The site on this target, a cupin-superfamily protein resembling mannose-6-phosphate isomerase, posed a mixed chemical problem. Its strands and loops offered mostly small side chains, with valines as the main hydrophobic features, alongside a histidine and a glutamate. A nanobody had to cover the nonpolar surface while accommodating those polar groups.

Target sequence: MSLRRSSLCPPGYRIGTQGVSTLPPGAVSHAGRTHVHEGPEIFVIVSGAGVAHIDGTASGFAAGDVLIVEAGEEHHLEAVTEVVTAWMHLEPA

Starting nanobody: QVQLQESGGGLVQAGGSLRLSCAASGNTSSIQAMGWYRQAPGKEREFVAAIINNGITGYADSVKGRFTISRDNAKNTVYLQMNSLKPEDTAVYYCASLAGRYWGQGTQVTVSS

Backbone model:
Amino acid sequence: MSLRRSSLCPPGYRIGTQGVSTLPPGAVSHAGRTHVHEGPEIFVIVSGAGVAHIDGTASGFAAGDVLIVEAGEEHHLEAVTEVVTAWMHLEPA
Amino acid sequence: QVQLQESGGGLVQAGGSLRLSCAASGNTSSIQAMGWYRQAPGKEREFVAAIINNGITGYADSVKGRFTISRDNAKNTVYLQMNSLKPEDTAVYYCASLAGRYWGQGTQVTVSS
Repeated sequence: MSLRRSSLCPPGYRIGTQGVSTLPPGAVSHAGRTHVHEGPEIFVIVSGAGVAHIDGTASGFAAGDVLIVEAGEEHHLEAVTEVVTAWMHLEPA
Repeated sequence: QVQLQESGGGLVQAGGSLRLSCAASGNTSSIQAMGWYRQAPGKEREFVAAIINNGITGYADSVKGRFTISRDNAKNTVYLQMNSLKPEDTAVYYCASLAGRYWGQGTQVTVSS
């Protein structure tokens, strides 16, 4: 069995800041940081479950989900269980 | 608009049990998760437990194994069963939609030693 690999970064973008975050149950991520990017942000939910709020719309998430936040959308994640995310801010290339 | 109403608080001896209820009314279809927070005098409000619409639950470490959150979808009501209560559980307990958009007025729980 061979490993198939694909880029998360769409054409026209490059990865800017990135990281892995662990949110304990009840924690709220902060997406309204002073560091503003022109491109979208991607969250890969590694483990756990919670609620994502994107531009005022709330949606549940679970491990294996990929959340895409477009440029300019206000957002935050709420952990219901412990949540581990891998995230990246995309920037115009 | 959503209104949340807590009930079930009171005075109980250490080791005892209480069941809190939170009835939701109004335009509840947009609420994806509901939970309980608590605030003791002089302390910050802290997360206690939450339940997502799909049934997944989460708990703060300090209550895990003693508190159980559950939901009655037909009644739009969330419950917090609190067992093996300790004096440090003394607080005002608030029902809330996650992200704090809607909050109840709070119900006092006092656990005496």

All structures and effects on binding described here came from computational prediction, not from experiments. Residues are numbered sequentially along each chain rather than by an antibody scheme.

In the starting model, the nanobody's CDR2 residues Ala50, Ile52 and Ile56 covered target Ala49, Gly50 and Val80. Gln32 in CDR1 lay against target Val51, Ala58 and Ser59, and framework Phe47 against target Pro25 and Gly26. In CDR3, Leu98 and Ala99 met target Glu78 and His53. Each variant was made from the current lead, initially this design, and compared with it; its mutations were kept only if it ranked better.

Tyr59→Leu/Ala99→Asp ranked worse, and the variant could not be placed reliably on the target. Tyr59 in CDR2 had only grazed target Pro25 and Val80, whereas Ala99 had rested on target His53 and hydrogen-bonded through its backbone to target Glu78. An aspartate so near that glutamate may have been repelled, although the two mutations were not separated.

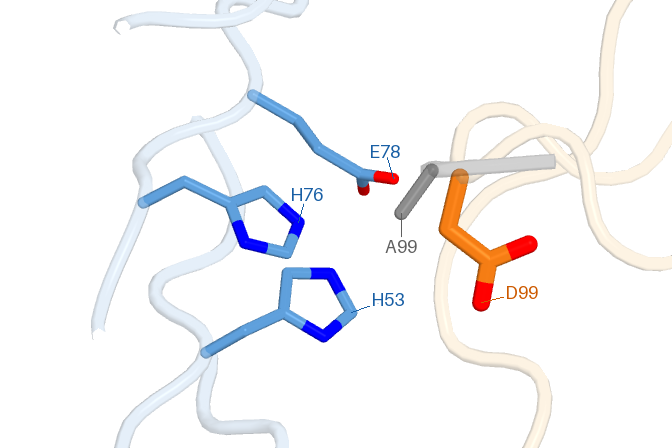
Ala99→Asp beside target His53, His76 and Glu78, with the old side chain in gray, the new one in orange and target residues in blue. Each close-up shows one of several predicted models, with close polar atoms joined by dashes; the text counts only contacts that most of the models share.

Predicted affinity was lower for Ser30→Gly/Gln32→Arg, which had no well-defined binding mode. Within CDR1, Ser30 had scarcely reached target Ala58, but Gln32 had fitted against target Val51, Ala58 and Ser59. The longer, charged arginine may have suited that uncharged patch poorly, or glycine may have loosened the loop.

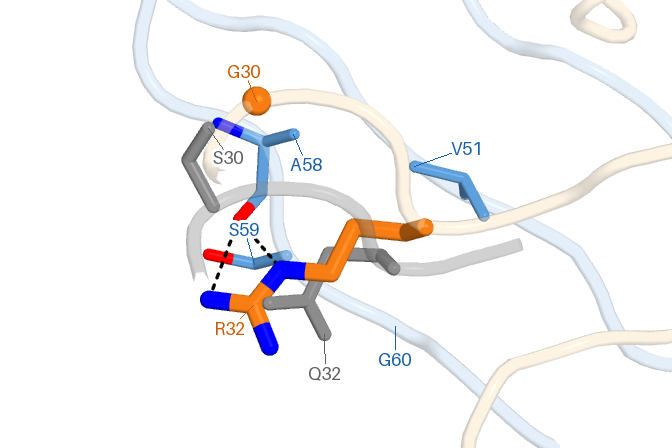
Ser30→Gly/Gln32→Arg with target Val51, Ala58, Ser59 and Gly60.

Ile52→Leu was predicted to bind more tightly and became the current lead. Both residues covered target Ala49, Gly50 and Val80 from CDR2, so the contacts alone did not explain the gain. Leucine has the same size as isoleucine but branches one carbon farther from the backbone, which may have let it settle better over the exposed surface at the target's glycine.

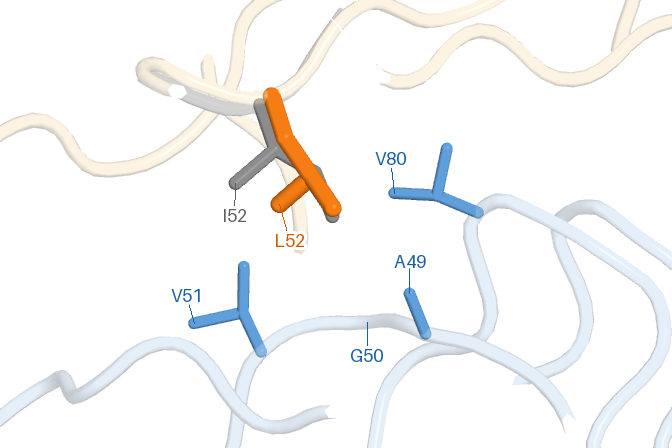
Ile52→Leu with target Ala49, Gly50, Val51 and Val80.

Ala33→Tyr/Ala50→Gly ranked worse. In CDR1, Ala33 had only brushed target Val51, and the tyrosine lay firmly against both target Val51 and Val80. Meanwhile, removing the methyl group at position 50 left little of that residue's contact with Val80. The ring may have been too bulky or the methyl group important; in either case, the added aromatic contact did not yield a net gain.

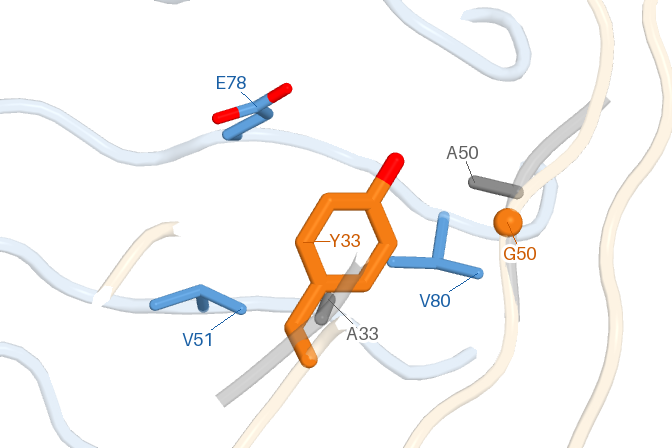
Ala33→Tyr/Ala50→Gly with target Val51, Glu78 and Val80.

Leu52→Ile/Ile56→Glu was predicted to bind far more weakly, and its position on the target was uncertain. The first mutation merely restored the starting residue, which had supported a defined complex, so the loss of a defined complex pointed to Glu56. Ile56 had covered target Ala49, a nonpolar partner that could offer a carboxylate nothing in return for shedding water.

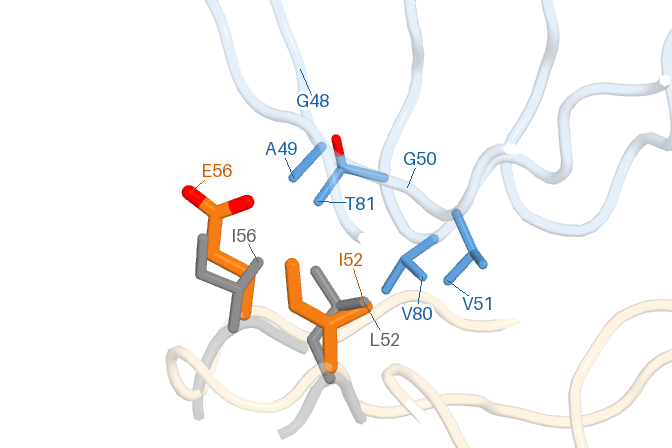
Leu52→Ile/Ile56→Glu with target Ala49, Gly50, Val80 and neighbouring residues.

With Gly58→Tyr, predicted affinity was much lower and no dependable complex emerged. This CDR2 glycine had made only slight contact with target Val80. Light contact need not mean free space: the backbone may have passed too close to the target to admit a ring, or required a conformation that glycine adopts most easily.

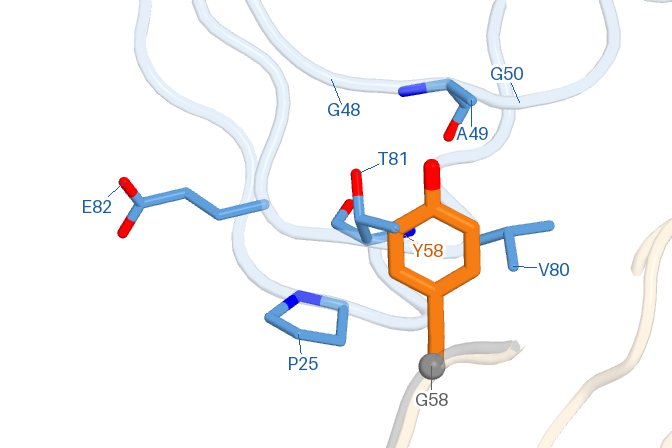
Gly58→Tyr laid onto the current lead's pose, near target Pro25, Val80, Thr81 and Glu82.

Leu98→His ranked better and was carried forward. In the current lead, Leu98 had lain against target Val51, Glu78 and Val80, whereas the histidine only skimmed target His53 and Glu78. Nanobody Ala99 gained contact with Glu78, but Gln32 lost contact with target Ser59, and framework Tyr37 lost a hydrogen bond to Glu78. These changes did not readily account for the improvement, although a polar ring may have been a better neighbour for the glutamate than leucine was.

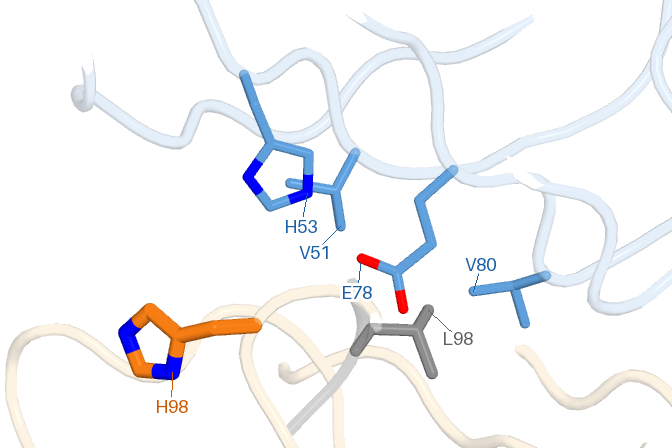
Leu98→His with target Val51, His53, Glu78 and Val80.

Leu52→Phe ranked far worse, leaving the binding mode unresolved. Leucine had fitted against target Ala49, Gly50 and Val80. Because phenylalanine is also hydrophobic, the result suggested that this patch selected for size and shape, with too little room for a rigid aromatic ring.

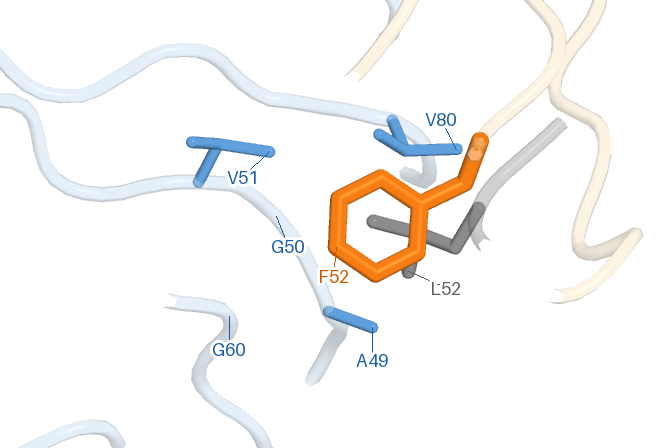
Leu52→Phe with target Ala49, Gly50, Val51, Gly60 and Val80.

Predicted affinity was far lower for Ala33→Val/Ala50→Leu, and the model gave no trustworthy placement. Ala50 had sat directly against target Val80, while Ala33 had lightly touched target Val51, Glu78 and Val80. Enlarging both probably crowded Val80 and held the surfaces apart, though either mutation could have been responsible.

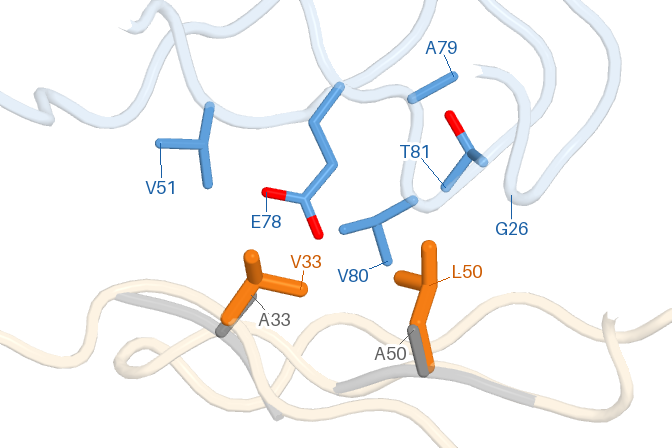
Ala33→Val/Ala50→Leu laid onto the current lead's pose, near target Val51, Glu78, Ala79 and Val80.

The Gly58→Asp variant was predicted to bind much more weakly and lacked a credible docked arrangement. Glycine had lain at the edge of target Val80 and Thr81. Repulsion from nearby target Glu82 was possible, but neutral tyrosine had also fared badly here, so restricted space or backbone geometry was the simpler inference.

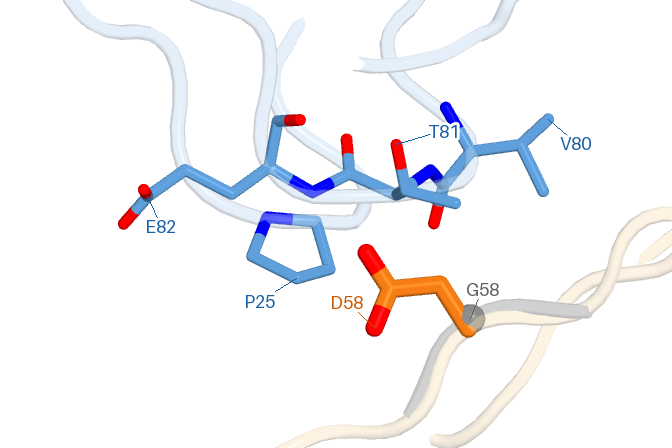
Gly58→Asp laid onto the current lead's pose, near target Pro25, Val80, Thr81 and Glu82.

Leu52→Lys ranked far worse, with no reliable orientation on the target. It put a long, charged side chain where leucine had covered target Ala49, Gly50 and Val80, none of which could form a salt bridge. Together with the isoleucine and phenylalanine results, this suggested a need for both nonpolar character and a particular shape.

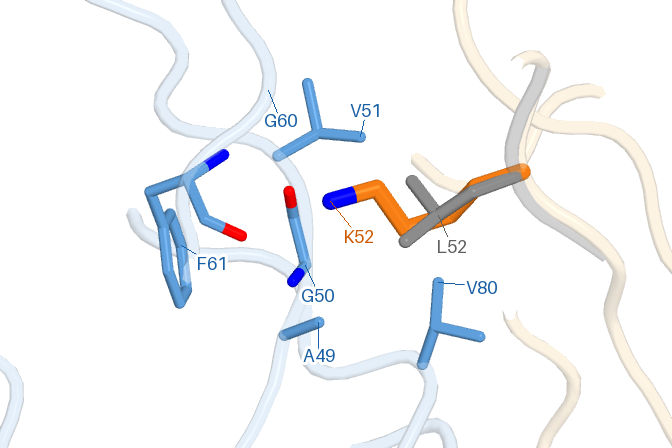
Leu52→Lys laid onto the current lead's pose, near target Ala49, Gly50, Val51 and Val80.

Predicted affinity was higher for Ala33→Ser/Thr57→Gly, which became the current lead. Serine replaced alanine's faint contacts with a hydrogen bond to target Glu78, while position 57 in CDR2 remained in marginal contact with target Val80 and Thr81. Nanobody His98 also settled against target His53 as Ala99 lost that contact. A hydroxyl that partnered the carboxylate while adding little bulk was a plausible source of the gain, but neither mutation was tested alone.

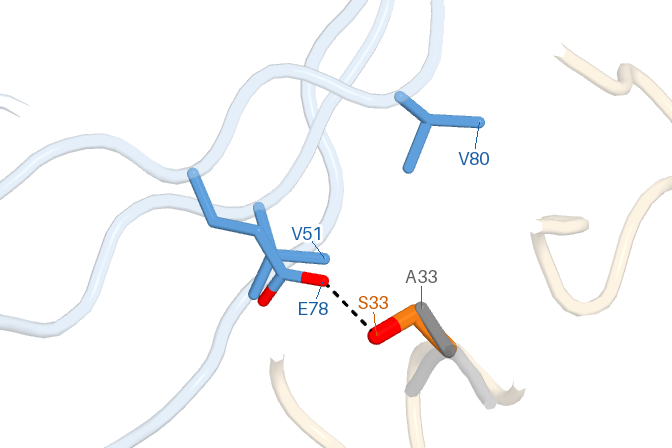
Ala33→Ser with target Val51, Glu78 and Val80.

Ser33→Tyr/Asn54→Ser was predicted to bind far more weakly. Tyrosine still hydrogen-bonded to target Glu78 and pressed against both that residue and target Val51. However, nanobody His98 lost its contact with target His53, and Ala99 its contact with Glu78. Position 54 in CDR2 had no consistent target contact before or after, so displacement of CDR3 by the ring seemed the likelier cause, although an indirect effect of Ser54 remained possible.

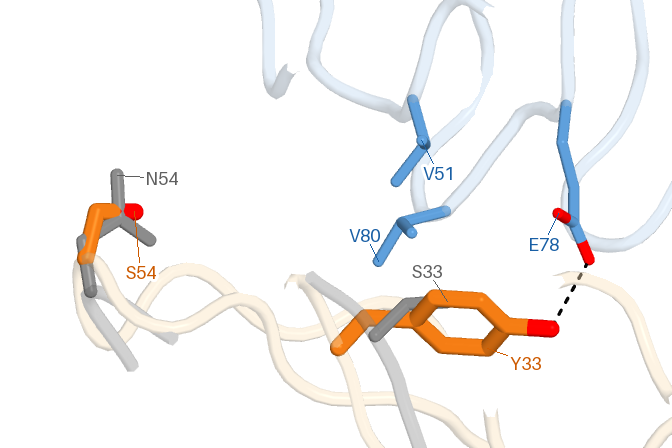
Ser33→Tyr/Asn54→Ser with target Val51, Glu78 and Val80.

His98→Leu ranked worse. The side chain gave up target His53 and returned to target Glu78 and Val80. This agreed with the earlier comparison of the same two residues, now in the presence of Ser33 and Gly57, and suggested that a polar ring beside His53 suited the site better than an aliphatic group against the glutamate.

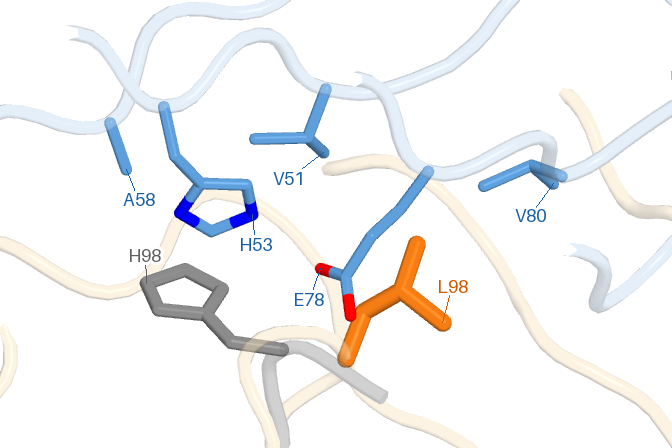
His98→Leu with target Val51, His53, Ala58, Glu78 and Val80.

For Gly57→Gln/Gly58→His, predicted affinity was much lower and the complex was poorly defined. Both glycines had just reached target Val80 and Thr81. The result matched the other replacements of Gly58 and was consistent with a lack of room there, but it did not establish whether glutamine at position 57 was tolerated.

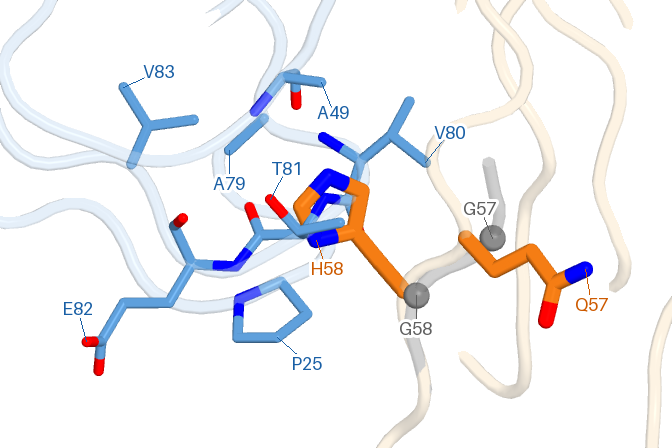
Gly57→Gln/Gly58→His laid onto the current lead's pose, near target Pro25, Val80, Thr81 and Glu82.

His98→Thr was predicted to bind more weakly. Firm contact with target His53 gave way to glancing contacts with target His53, Ala58 and Glu78, and a new hydrogen bond from the backbone of nanobody Ala99 to Glu78 did not compensate. Polarity alone therefore appeared insufficient at position 98, where histidine's reach and flat ring probably mattered too.

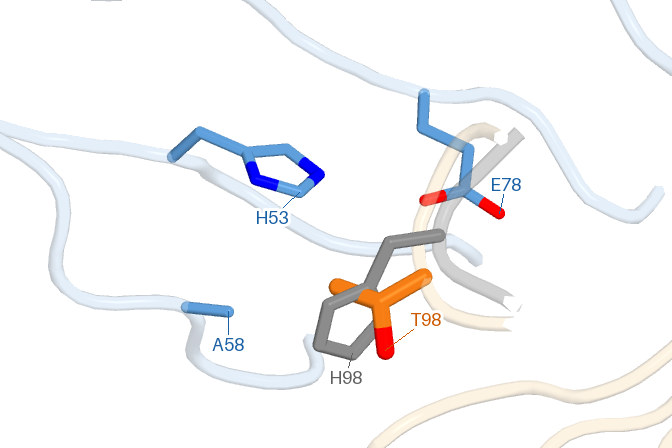
His98→Thr with target His53, Ala58 and Glu78.

Gly57→Ala ranked about the same, and glycine was retained. Either residue made only slight contact with target Val80 and Thr81. Position 57 thus accepted a methyl group, suggesting that it did not depend on glycine's unusual flexibility.

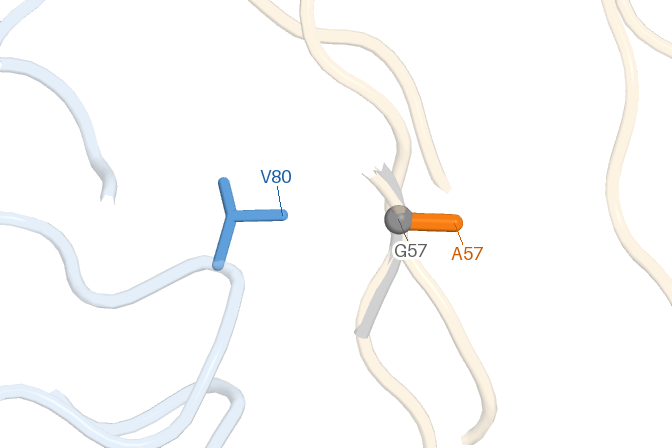
Gly57→Ala beside target Val80.

The best design overall carried Ala33→Ser/Ile52→Leu/Thr57→Gly/Leu98→His. It ranked far better than the starting nanobody, although its predicted interface was only moderately confident.

Final nanobody: QVQLQESGGGLVQAGGSLRLSCAASGNTSSIQSMGWYRQAPGKEREFVAAILNNGIGGYADSVKGRFTISRDNAKNTVYLQMNSLKPEDTAVYYCASHAGRYWGQGTQVTVSS

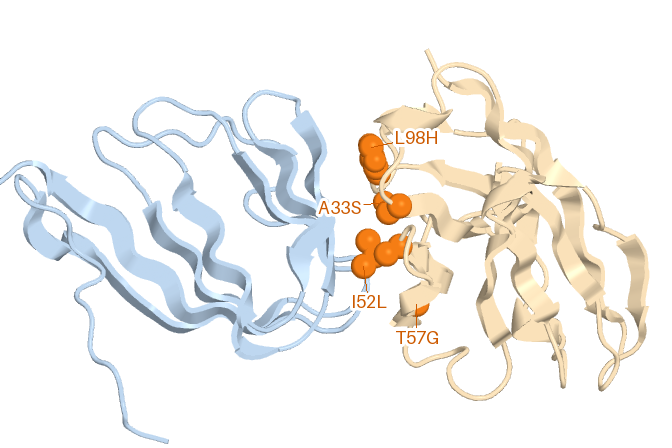
The whole final complex, with the target in pale blue, the nanobody in pale orange and the side chains that differ from the start as orange spheres.

Overall, the predictions favored close-fitting aliphatic side chains over target Ala49, Gly50 and Val80: leucine at nanobody position 52, supported by Ala50 and Ile56. At the polar part of the site, they favored histidine at position 98 against target His53, with Ala99 beside target Glu78 and a small hydrogen-bond donor, serine, at position 33, although serine's benefit was seen only together with Gly57. Gln32 against target Val51, Ala58 and Ser59 and Phe47 against target Pro25 and Gly26 completed the interface, but neither was varied alone. Glycine was preferred at position 58, while glycine or alanine served at 57.

The predictions disfavored an aromatic ring at position 52, charge at 52 or 56, and every replacement tried at 58. On the weaker evidence of paired mutations, they also argued against bulk at 33, a change of size at 50, arginine at 32 and an acid at 99. In these models, the target favored fit and well-placed polar groups over larger side chains.